Biochemist: Which surface does this minibinder cover on its target, a DUF4412 domain-containing protein from Dehalococcoidia?

The target sequence is: MIITNPEGLTLTNTIWFENNKMRSEMVTEGETVITLTNFDTRTVYIYYPSENMAIRATYEPVETALDETEGIEQYNPEIIGTEMLDGKECLVIQYYIEGATTKMWIWKEYGFAIRIEVRDYQGLTVVQYKNISFSDIDDSLFELPAGVEIFDIPGV

The starting binder is: FKRLLRKQAKQPGDIIWQYEAFKIIKAKYKKQGRNLKQLKDLLPEEYEAWLKVYAKIKEEGEKEIDNFF

Computed backbone of the complex, before any changes:
Amino acid sequence: MIITNPEGLTLTNTIWFENNKMRSEMVTEGETVITLTNFDTRTVYIYYPSENMAIRATYEPVETALDETEGIEQYNPEIIGTEMLDGKECLVIQYYIEGATTKMWIWKEYGFAIRIEVRDYQGLTVVQYKNISFSDIDDSLFELPAGVEIFDIPGV
Amino acid sequence: FKRLLRKQAKQPGDIIWQYEAFKIIKAKYKKQGRNLKQLKDLLPEEYEAWLKVYAKIKEEGEKEIDNFF
């Protein structure tokens, strides 16, 4: 996932999702931060490999790329048409809410958005999903390594 | 949609902000001989100090997220 804000600043993370579990990796200032989420148990670890520690918490599930099209009918979206994007046939929709125009390229085969453009008073924000794969994922990618020091956040 | 992105960032952000605040409190009371390891170990006065630090860190972090998204 690549997010570009109106000022051209980018945020990039790599996401794995399988069996109601998610892994997100981000590198900031040369440091890797890994988020491990289990949507069944509502448990999250924020793992810092360089410090051999993780923060453990429970929290409300957040939407994934697979969930981003849920409930958009309530915004009265306009169908713009179909387009090929990165070799994928997409349904292109647009809607307006709270001073912002949102345009989505929904990959027709799988039903999730691979590009989202939001225009508001701050300018253009772009979200893109690149290098999408449906290969099997090693279960260990969703697990915390042994011996990691845990800091507990009491339930919220 | 931008509101969703902000919400998605603020949930893990809040977890991180609580931990950052704890590190500050740990350092403060280590000078007084307290070796704090977990949030649950805070005495009432230490917890009140943590709440003040957490509130400040949260405000700054939410502002940073709102400015990016």
């Amino acid at each position: 996932m690549i997010i570009t804000n109106p000022e051209g600043l980018t945020l990039t993370n790599t996401i794995w999702f399988e069996n109601n579990k998610m892994r997100s990796e981000m590198v900031t200032e040369g440091e890797t931060v890994i988020t491990l989420t289990n949507f069944d148990t509502r448990t999250v670890y924020i793992y810092y490999p360089s410090e051999n520690m993780a923060i453990r918490a429970t929290y409300e599930p957040v939407e994934t790329a697979l969930d981003e099209t849920e409930g958009i009918e309530q915004y009265n979206p306009e169908i713009i048409g179909t387009e090929m994007l990165d070799g994928k046939e997409c349904l292109v929709i647009q809607y307006y809410i709270e001073g912002a125009t949102t345009k989505m390229w929904i990959w027709k085969e799988y039903g999730f958005a691979i590009r989202i453009e939001v225009r508001d008073y701050q300018g253009l924000t772009v979200v893109q999903y690149k290098n999408i794969s449906f290969s099997d994922i090693d279960d260990s990618l969703f697990e915390l390594p042994a011996g990691v020091e845990i800091f507990d956040i009491p339930g919220v | 949609f931008k509101r969703l992105l902000r919400k998605q960032a603020k949930q893990p952000g809040d977890i991180i902000w609580q931990y950052e605040a704890f590190k500050i409190i740990k350092a403060k009371y280590k000078k007084q001989g307290r070796n704090l390891k977990q949030l649950k170990d805070l005495l009432p006065e230490e917890y009140e100090a943590w709440l003040k630090v957490y509130a400040k860190i949260k405000e700054e972090g939410e502002k940073e997220i709102d400015n990016f998204f």

Structural biologist: A largely hydrophobic face built mostly of strands, with acidic residues around it. The binder's first helix lies along that face, a following loop meets the target's C-terminal stretch, and the binder's tail rests on its N-terminal region. All structures and binding effects here come from prediction rather than measurement.

Biochemist: What does the first step, I15V/Y19F/K37M, do?

Structural biologist: It is computed to be unfavorable. The binder's Val15 still touches the target's Ile46, Ile55 and Ala57, and its Phe19 keeps tyrosine's partners, the target's Met53, Ile55 and Phe151. Loop position 37 remains marginal. Valine may fill its space less well, but the unchanged contacts don't explain the loss.

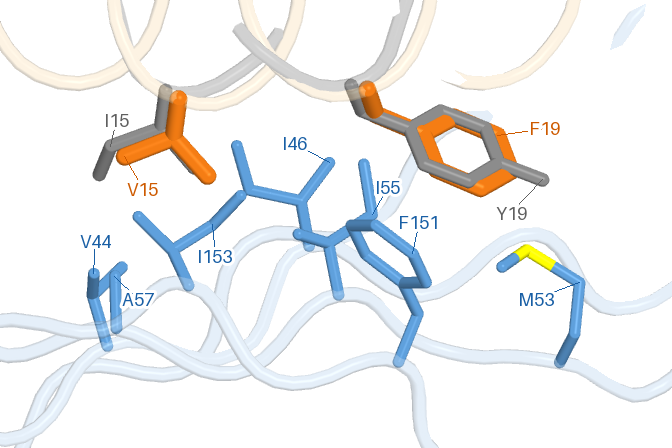
I15V and Y19F near the target's Ile46, Met53, Ile55 and Phe151, with old side chains gray, new ones orange and target residues blue. Dashes in these pictures mark polar contacts in a single prediction; the text follows the consensus of the predictions, so the two can differ.

Biochemist: And Q11N/Y19E?

Structural biologist: That pair is computed to be strongly unfavorable, with no reliable binding pose. The binder's Gln11 lies against the target's Tyr59 and Val62 and hydrogen-bonds to the Glu60 backbone, which a shorter asparagine may not reach. Glutamate at binder position 19 would also put a charge on a hydrophobic patch.

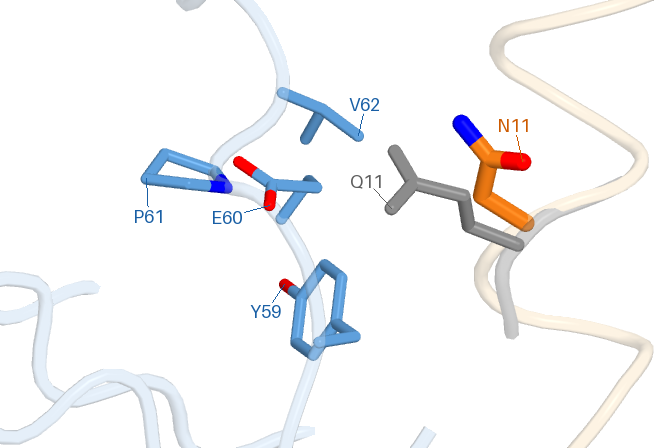
Q11N, laid onto the earlier design's pose, beside the target's Tyr59, Glu60 and Val62.

Biochemist: How does K37R/N67Y fare?

Structural biologist: It is computed to be neutral, so the starting design remains the running best. The binder's Arg37 only grazes the target's Phe151, as lysine does. In the second helix, Tyr67 packs against and hydrogen-bonds to the target's Glu7, where asparagine has no lasting contact. An added contact need not improve a design.

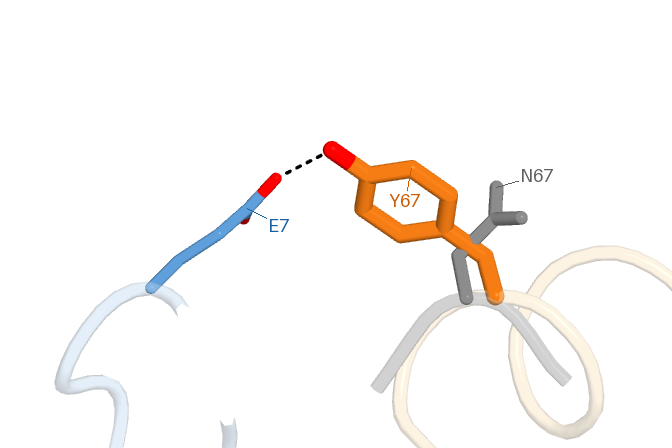
N67Y beside the target's Glu7.

Biochemist: What about Q11N/L39T?

Structural biologist: The effect is computed to be unfavorable, and the pose is uncertain. Besides shortening the binder's Gln11 again, this replaces its loop residue Leu39, which rests on the target's Pro154. Threonine offers a proline ring less nonpolar surface, though either mutation could be responsible.

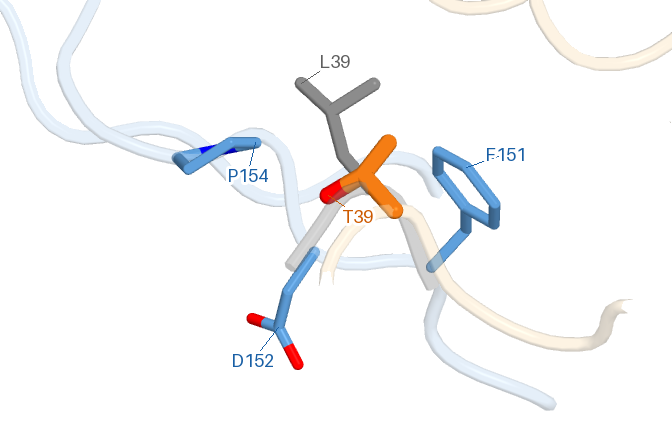
L39T near the target's Phe151, Asp152 and Pro154.

Biochemist: What happens with K2A/Q18M?

Structural biologist: This step is computed to be unfavorable, leaving no trustworthy pose. The binder's Lys2 lays its chain on the target's Val118, forms a salt bridge with Asp120 and hydrogen-bonds to Gln122. Alanine cannot supply those polar interactions. The binder's Gln18, against the target's Ile153, changes too, so the cost can't be apportioned.

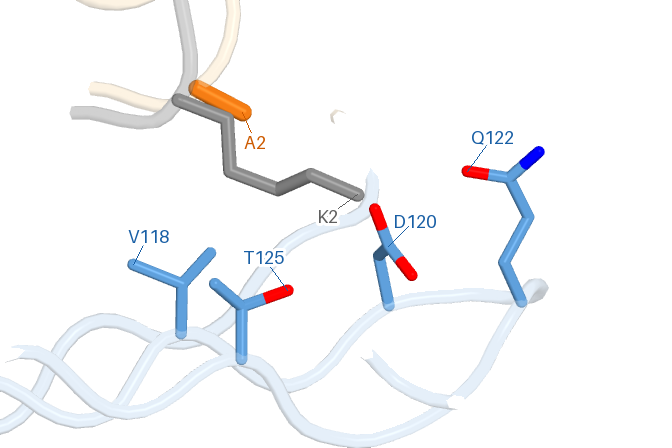
K2A near the target's Val118, Asp120 and Gln122.

Biochemist: And Y19F/Q38N?

Structural biologist: Together they are computed to be unfavorable. The binder's Phe19 retains its hydrophobic partners. Its Gln38, however, hydrogen-bonds to the backbone of the target's Ile150 and Asp152 and leans on Phe151, whereas Asn38 loses those bonds and only brushes the ring. The same amide on a shorter chain seems to fall short.

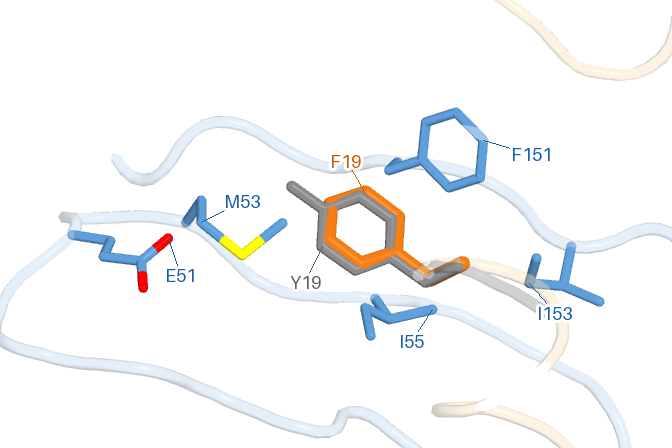
Y19F among the target's Met53, Ile55 and Phe151.

Biochemist: What comes of R6Y/Y19M?

Structural biologist: A change computed to be unfavorable, without a dependable pose. The binder's Arg6, in the first helix, hardly reaches the target's Gln122, while its Tyr19 is well seated. Methionine is hydrophobic but flexible, and may not replace a flat ring against the target's Met53, Ile55 and Phe151.

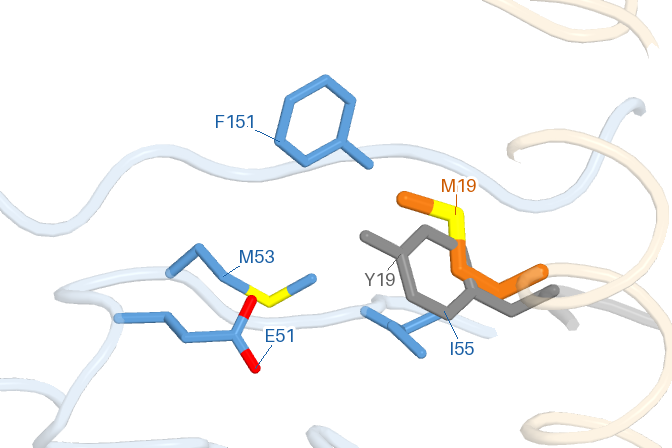
Y19M near the target's Met53, Ile55 and Phe151.

Biochemist: How about Q38Y/L39I in the loop?

Structural biologist: That is computed to be unfavorable. The binder's Ile39 keeps the target's Pro154 and adds Phe151, but its Tyr38 gives up glutamine's backbone hydrogen bonds and scarcely meets Phe151. Both a smaller and a larger replacement lose those bonds, suggesting that glutamine's reach and amide suit this exposed backbone.

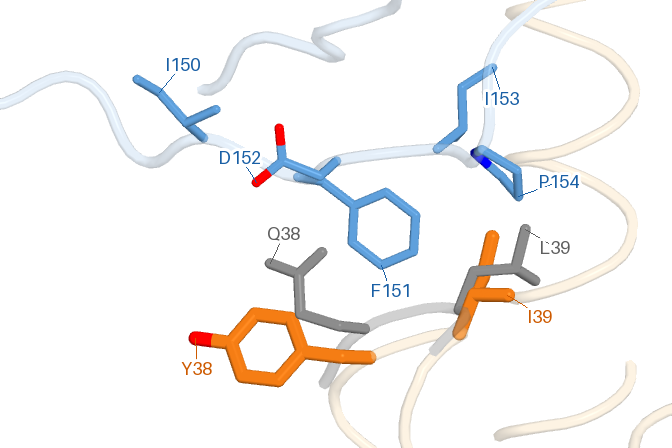
Q38Y and L39I along the target's Ile150 to Pro154.

Biochemist: And P12V/Y19F?

Structural biologist: This one is computed to be neutral and isn't kept. The binder's Val12, like proline, only skims the target's Ile46, its Phe19 holds the same partners, and its Phe68 picks up the target's Ile3. Unless valine compensates, losing the hydroxyl costs little here, which points toward the accompanying mutations in the earlier Y19F steps.

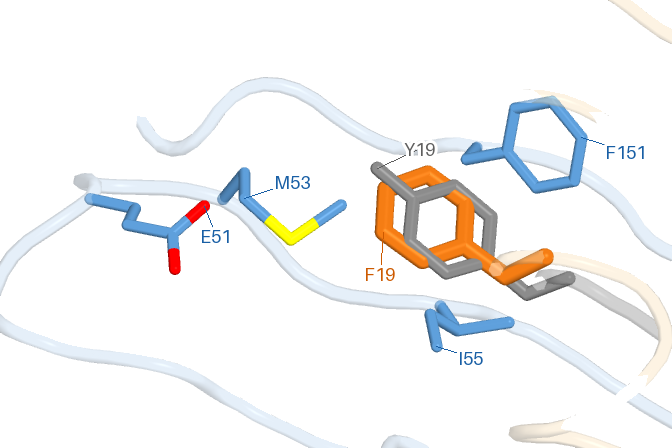
Y19F beside the target's Glu51, Met53, Ile55 and Phe151.

Biochemist: What does Y19W/F22W/L39I give?

Structural biologist: The combination is computed to be unfavorable, and the binder can't be placed with confidence. Its Tyr19 and Phe22, a helical turn apart, both rest on the target's Phe151, with its Leu39 nearby on Pro154. Two tryptophans may crowd that spot, though no mutation is isolated.

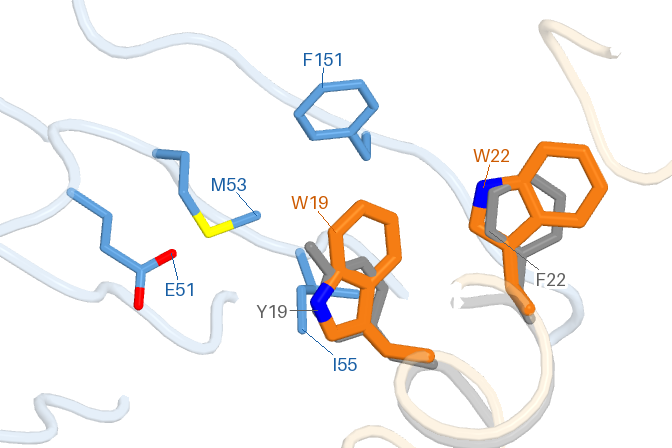
Y19W and F22W near the target's Met53, Ile55 and Phe151.

Biochemist: And K2E/F68Y?

Structural biologist: They are computed to be highly unfavorable, with no credible pose. Glutamate at binder position 2 would face the target's Asp120, turning attraction into repulsion. The binder's Phe68 lies on the target's Asn5, Leu9, Thr10 and Leu11, with its backbone hydrogen-bonded to Asn5. An added hydroxyl might be hard to accommodate there.

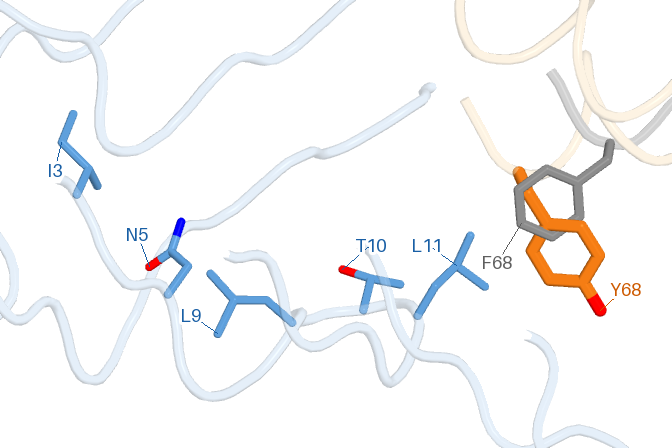
F68Y near the target's Asn5, Leu9, Thr10 and Leu11.

Biochemist: What about P12L/I15F/K26R?

Structural biologist: This trio is computed to be favorable and becomes the running best. The binder's Phe15 keeps the target's Ile46 and Ala57, leaves Ile55, and reaches Val44, Tyr59 and Ile153. Its Leu12 lightly touches the target's Val44 and Ile46, while its Arg26 stays out of steady contact.

Elsewhere, the binder's Tyr19 gains a hydrogen bond and its Lys23 a salt bridge, both with the target's Glu51. Its Phe68 adds the target's Ile3, and its Gln38 stops packing on the target's Phe151. The new ring plausibly covers the hydrophobic surface better, and replacing proline may steady the helix, but the credit belongs to the set.

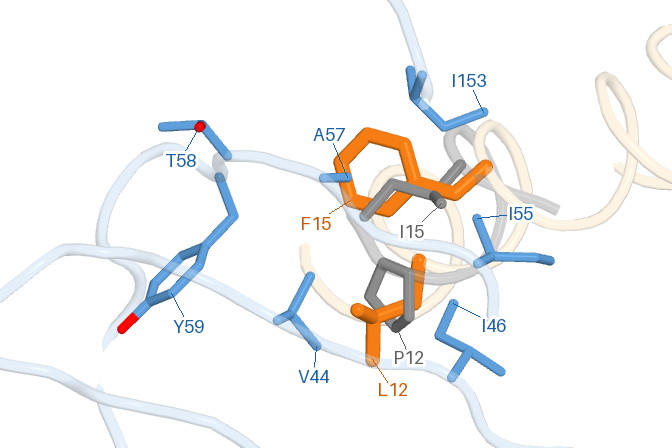
P12L and I15F over the target's Val44, Ile46, Ala57, Tyr59 and Ile153.

Biochemist: On that background, what does F1L/Y19V/F68H do?

Structural biologist: It is computed to be sharply unfavorable, and no pose is convincing. The binder's Phe1 sits on the target's Glu68, Ile116, Val118 and Val127, and leucine is smaller. Valine at binder position 19 cannot hydrogen-bond to the target's Glu51, and histidine at 68 brings polarity to the target's Leu9 and Leu11. With three widely spaced sites altered, the cause is unclear.

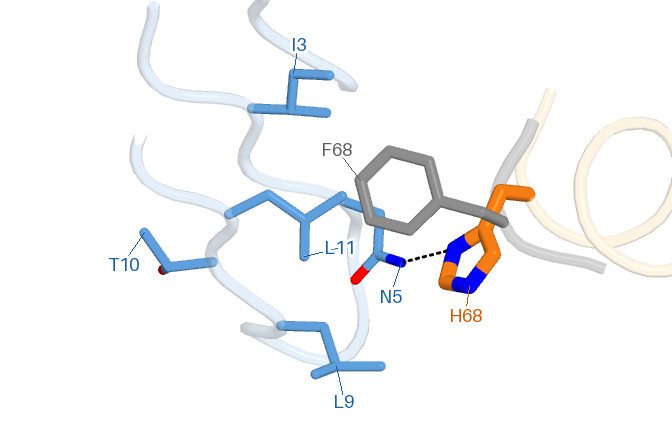
F68H near the target's Ile3, Asn5, Leu9 and Leu11.

Biochemist: And K2E/Y19G?

Structural biologist: Here the effect is computed to be severely unfavorable, again without a reliable pose. The charge facing the target's Asp120 is reversed, while glycine strips away the binder's ring at 19 and may loosen the helix. Either could do harm.

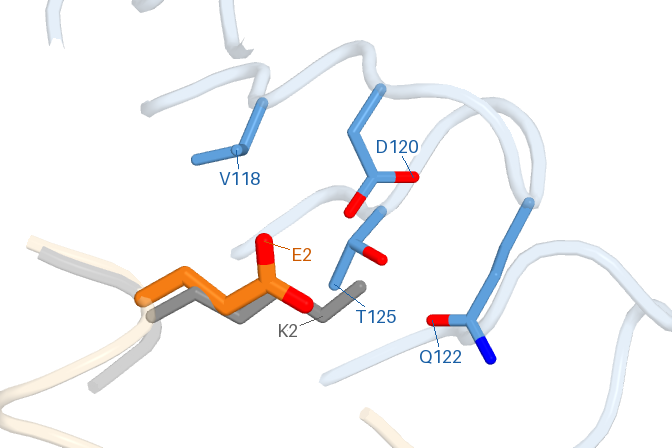
K2E near the target's Val118, Asp120 and Gln122.

Biochemist: How does F1L/Q8N turn out?

Structural biologist: It is computed to be favorable, and both mutations join the running best. The binder's Leu1 keeps the target's Ile116, Val118 and Val127 but lets go of Glu68. Its Asn8 touches the target's Val62 more lightly than glutamine does, and its Leu5 now meets the target's Ile3. The contacts don't clearly explain the gain, but position 1 evidently needs no ring, so the loss with F1L/Y19V/F68H probably comes from the other two mutations.

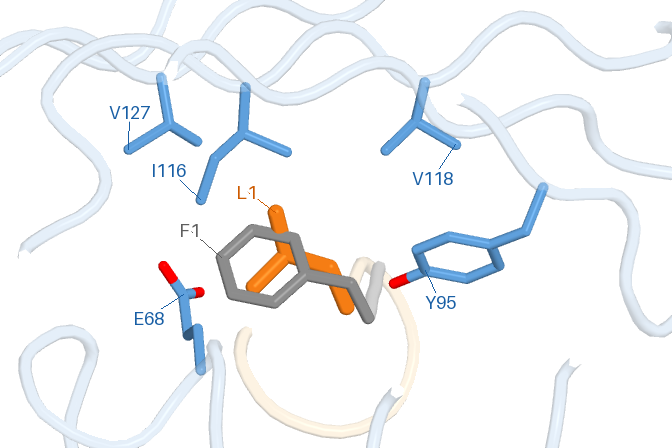
F1L near the target's Glu68, Ile116, Val118 and Val127.

Biochemist: And L1M/L4N?

Structural biologist: That pair is computed to be favorable and is carried forward. The binder's Met1 regains the target's Glu68, keeps Ile116 and Val127, and drops Val118. Its Asn4 hydrogen-bonds to the target's Glu63, which leucine merely lies against. An amide plausibly suits that exposed carboxylate better, though the two effects aren't separated.

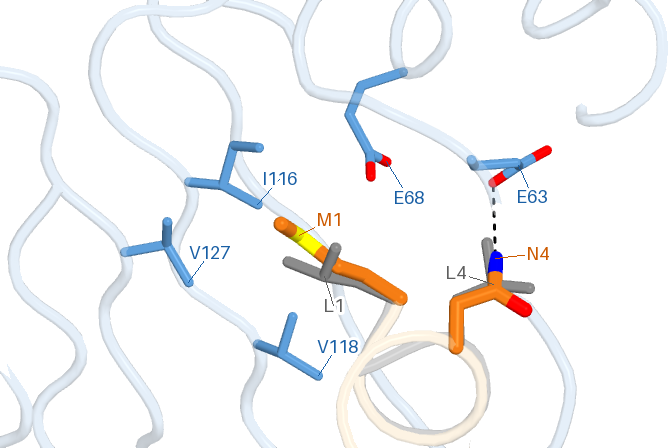
L1M and L4N near the target's Glu63, Glu68, Ile116 and Val127.

Biochemist: Which design is best overall?

Structural biologist: That one, carrying F1M/L4N/Q8N/P12L/I15F/K26R relative to the start. Together these are computed to be strongly favorable, and the predicted interface is confident.

Its sequence is: MKRNLRKNAKQLGDFIWQYEAFKIIRAKYKKQGRNLKQLKDLLPEEYEAWLKVYAKIKEEGEKEIDNFF

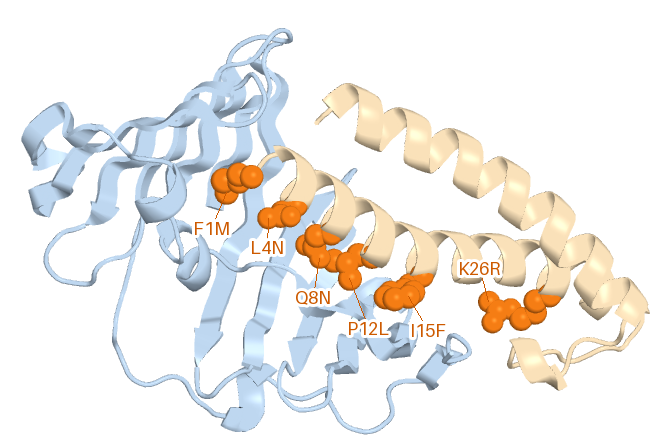
The whole final complex, with the target pale blue, the binder pale orange and side chains that differ from the start as orange spheres.

Biochemist: So what does this target want from a binder?

Structural biologist: The predictions favor a hydrophobic helix face with polar residues at its edges. At the center, they favor binder Phe15 spanning the target's Val44, Ile46, Tyr59 and Ile153, flanked by Leu12 and Ile16, with the binder's Tyr19 and Phe22 on the target's Phe151. Nonpolar side chains also suit the binder's ends: Met1 on the target's Ile116 and Val127, and Phe68 and Phe69 on its Ile3 and Leu11.

Around these, they favor binder Lys2, Arg3 and Lys23 opposite the target's Asp120, Glu98 and Glu51, respectively, and Asn4 beside the target's Glu63. Glutamines at binder positions 11 and 38 reach the target's backbone, and Leu39 covers the target's Pro154.

They argue against an acid at binder position 2, a nonaromatic residue at 19, tryptophans at both 19 and 22, shorter amides at 11 or 38, and more polar rings at 68. Each of those appears only alongside other mutations, so these cautions are inferences from predicted binding.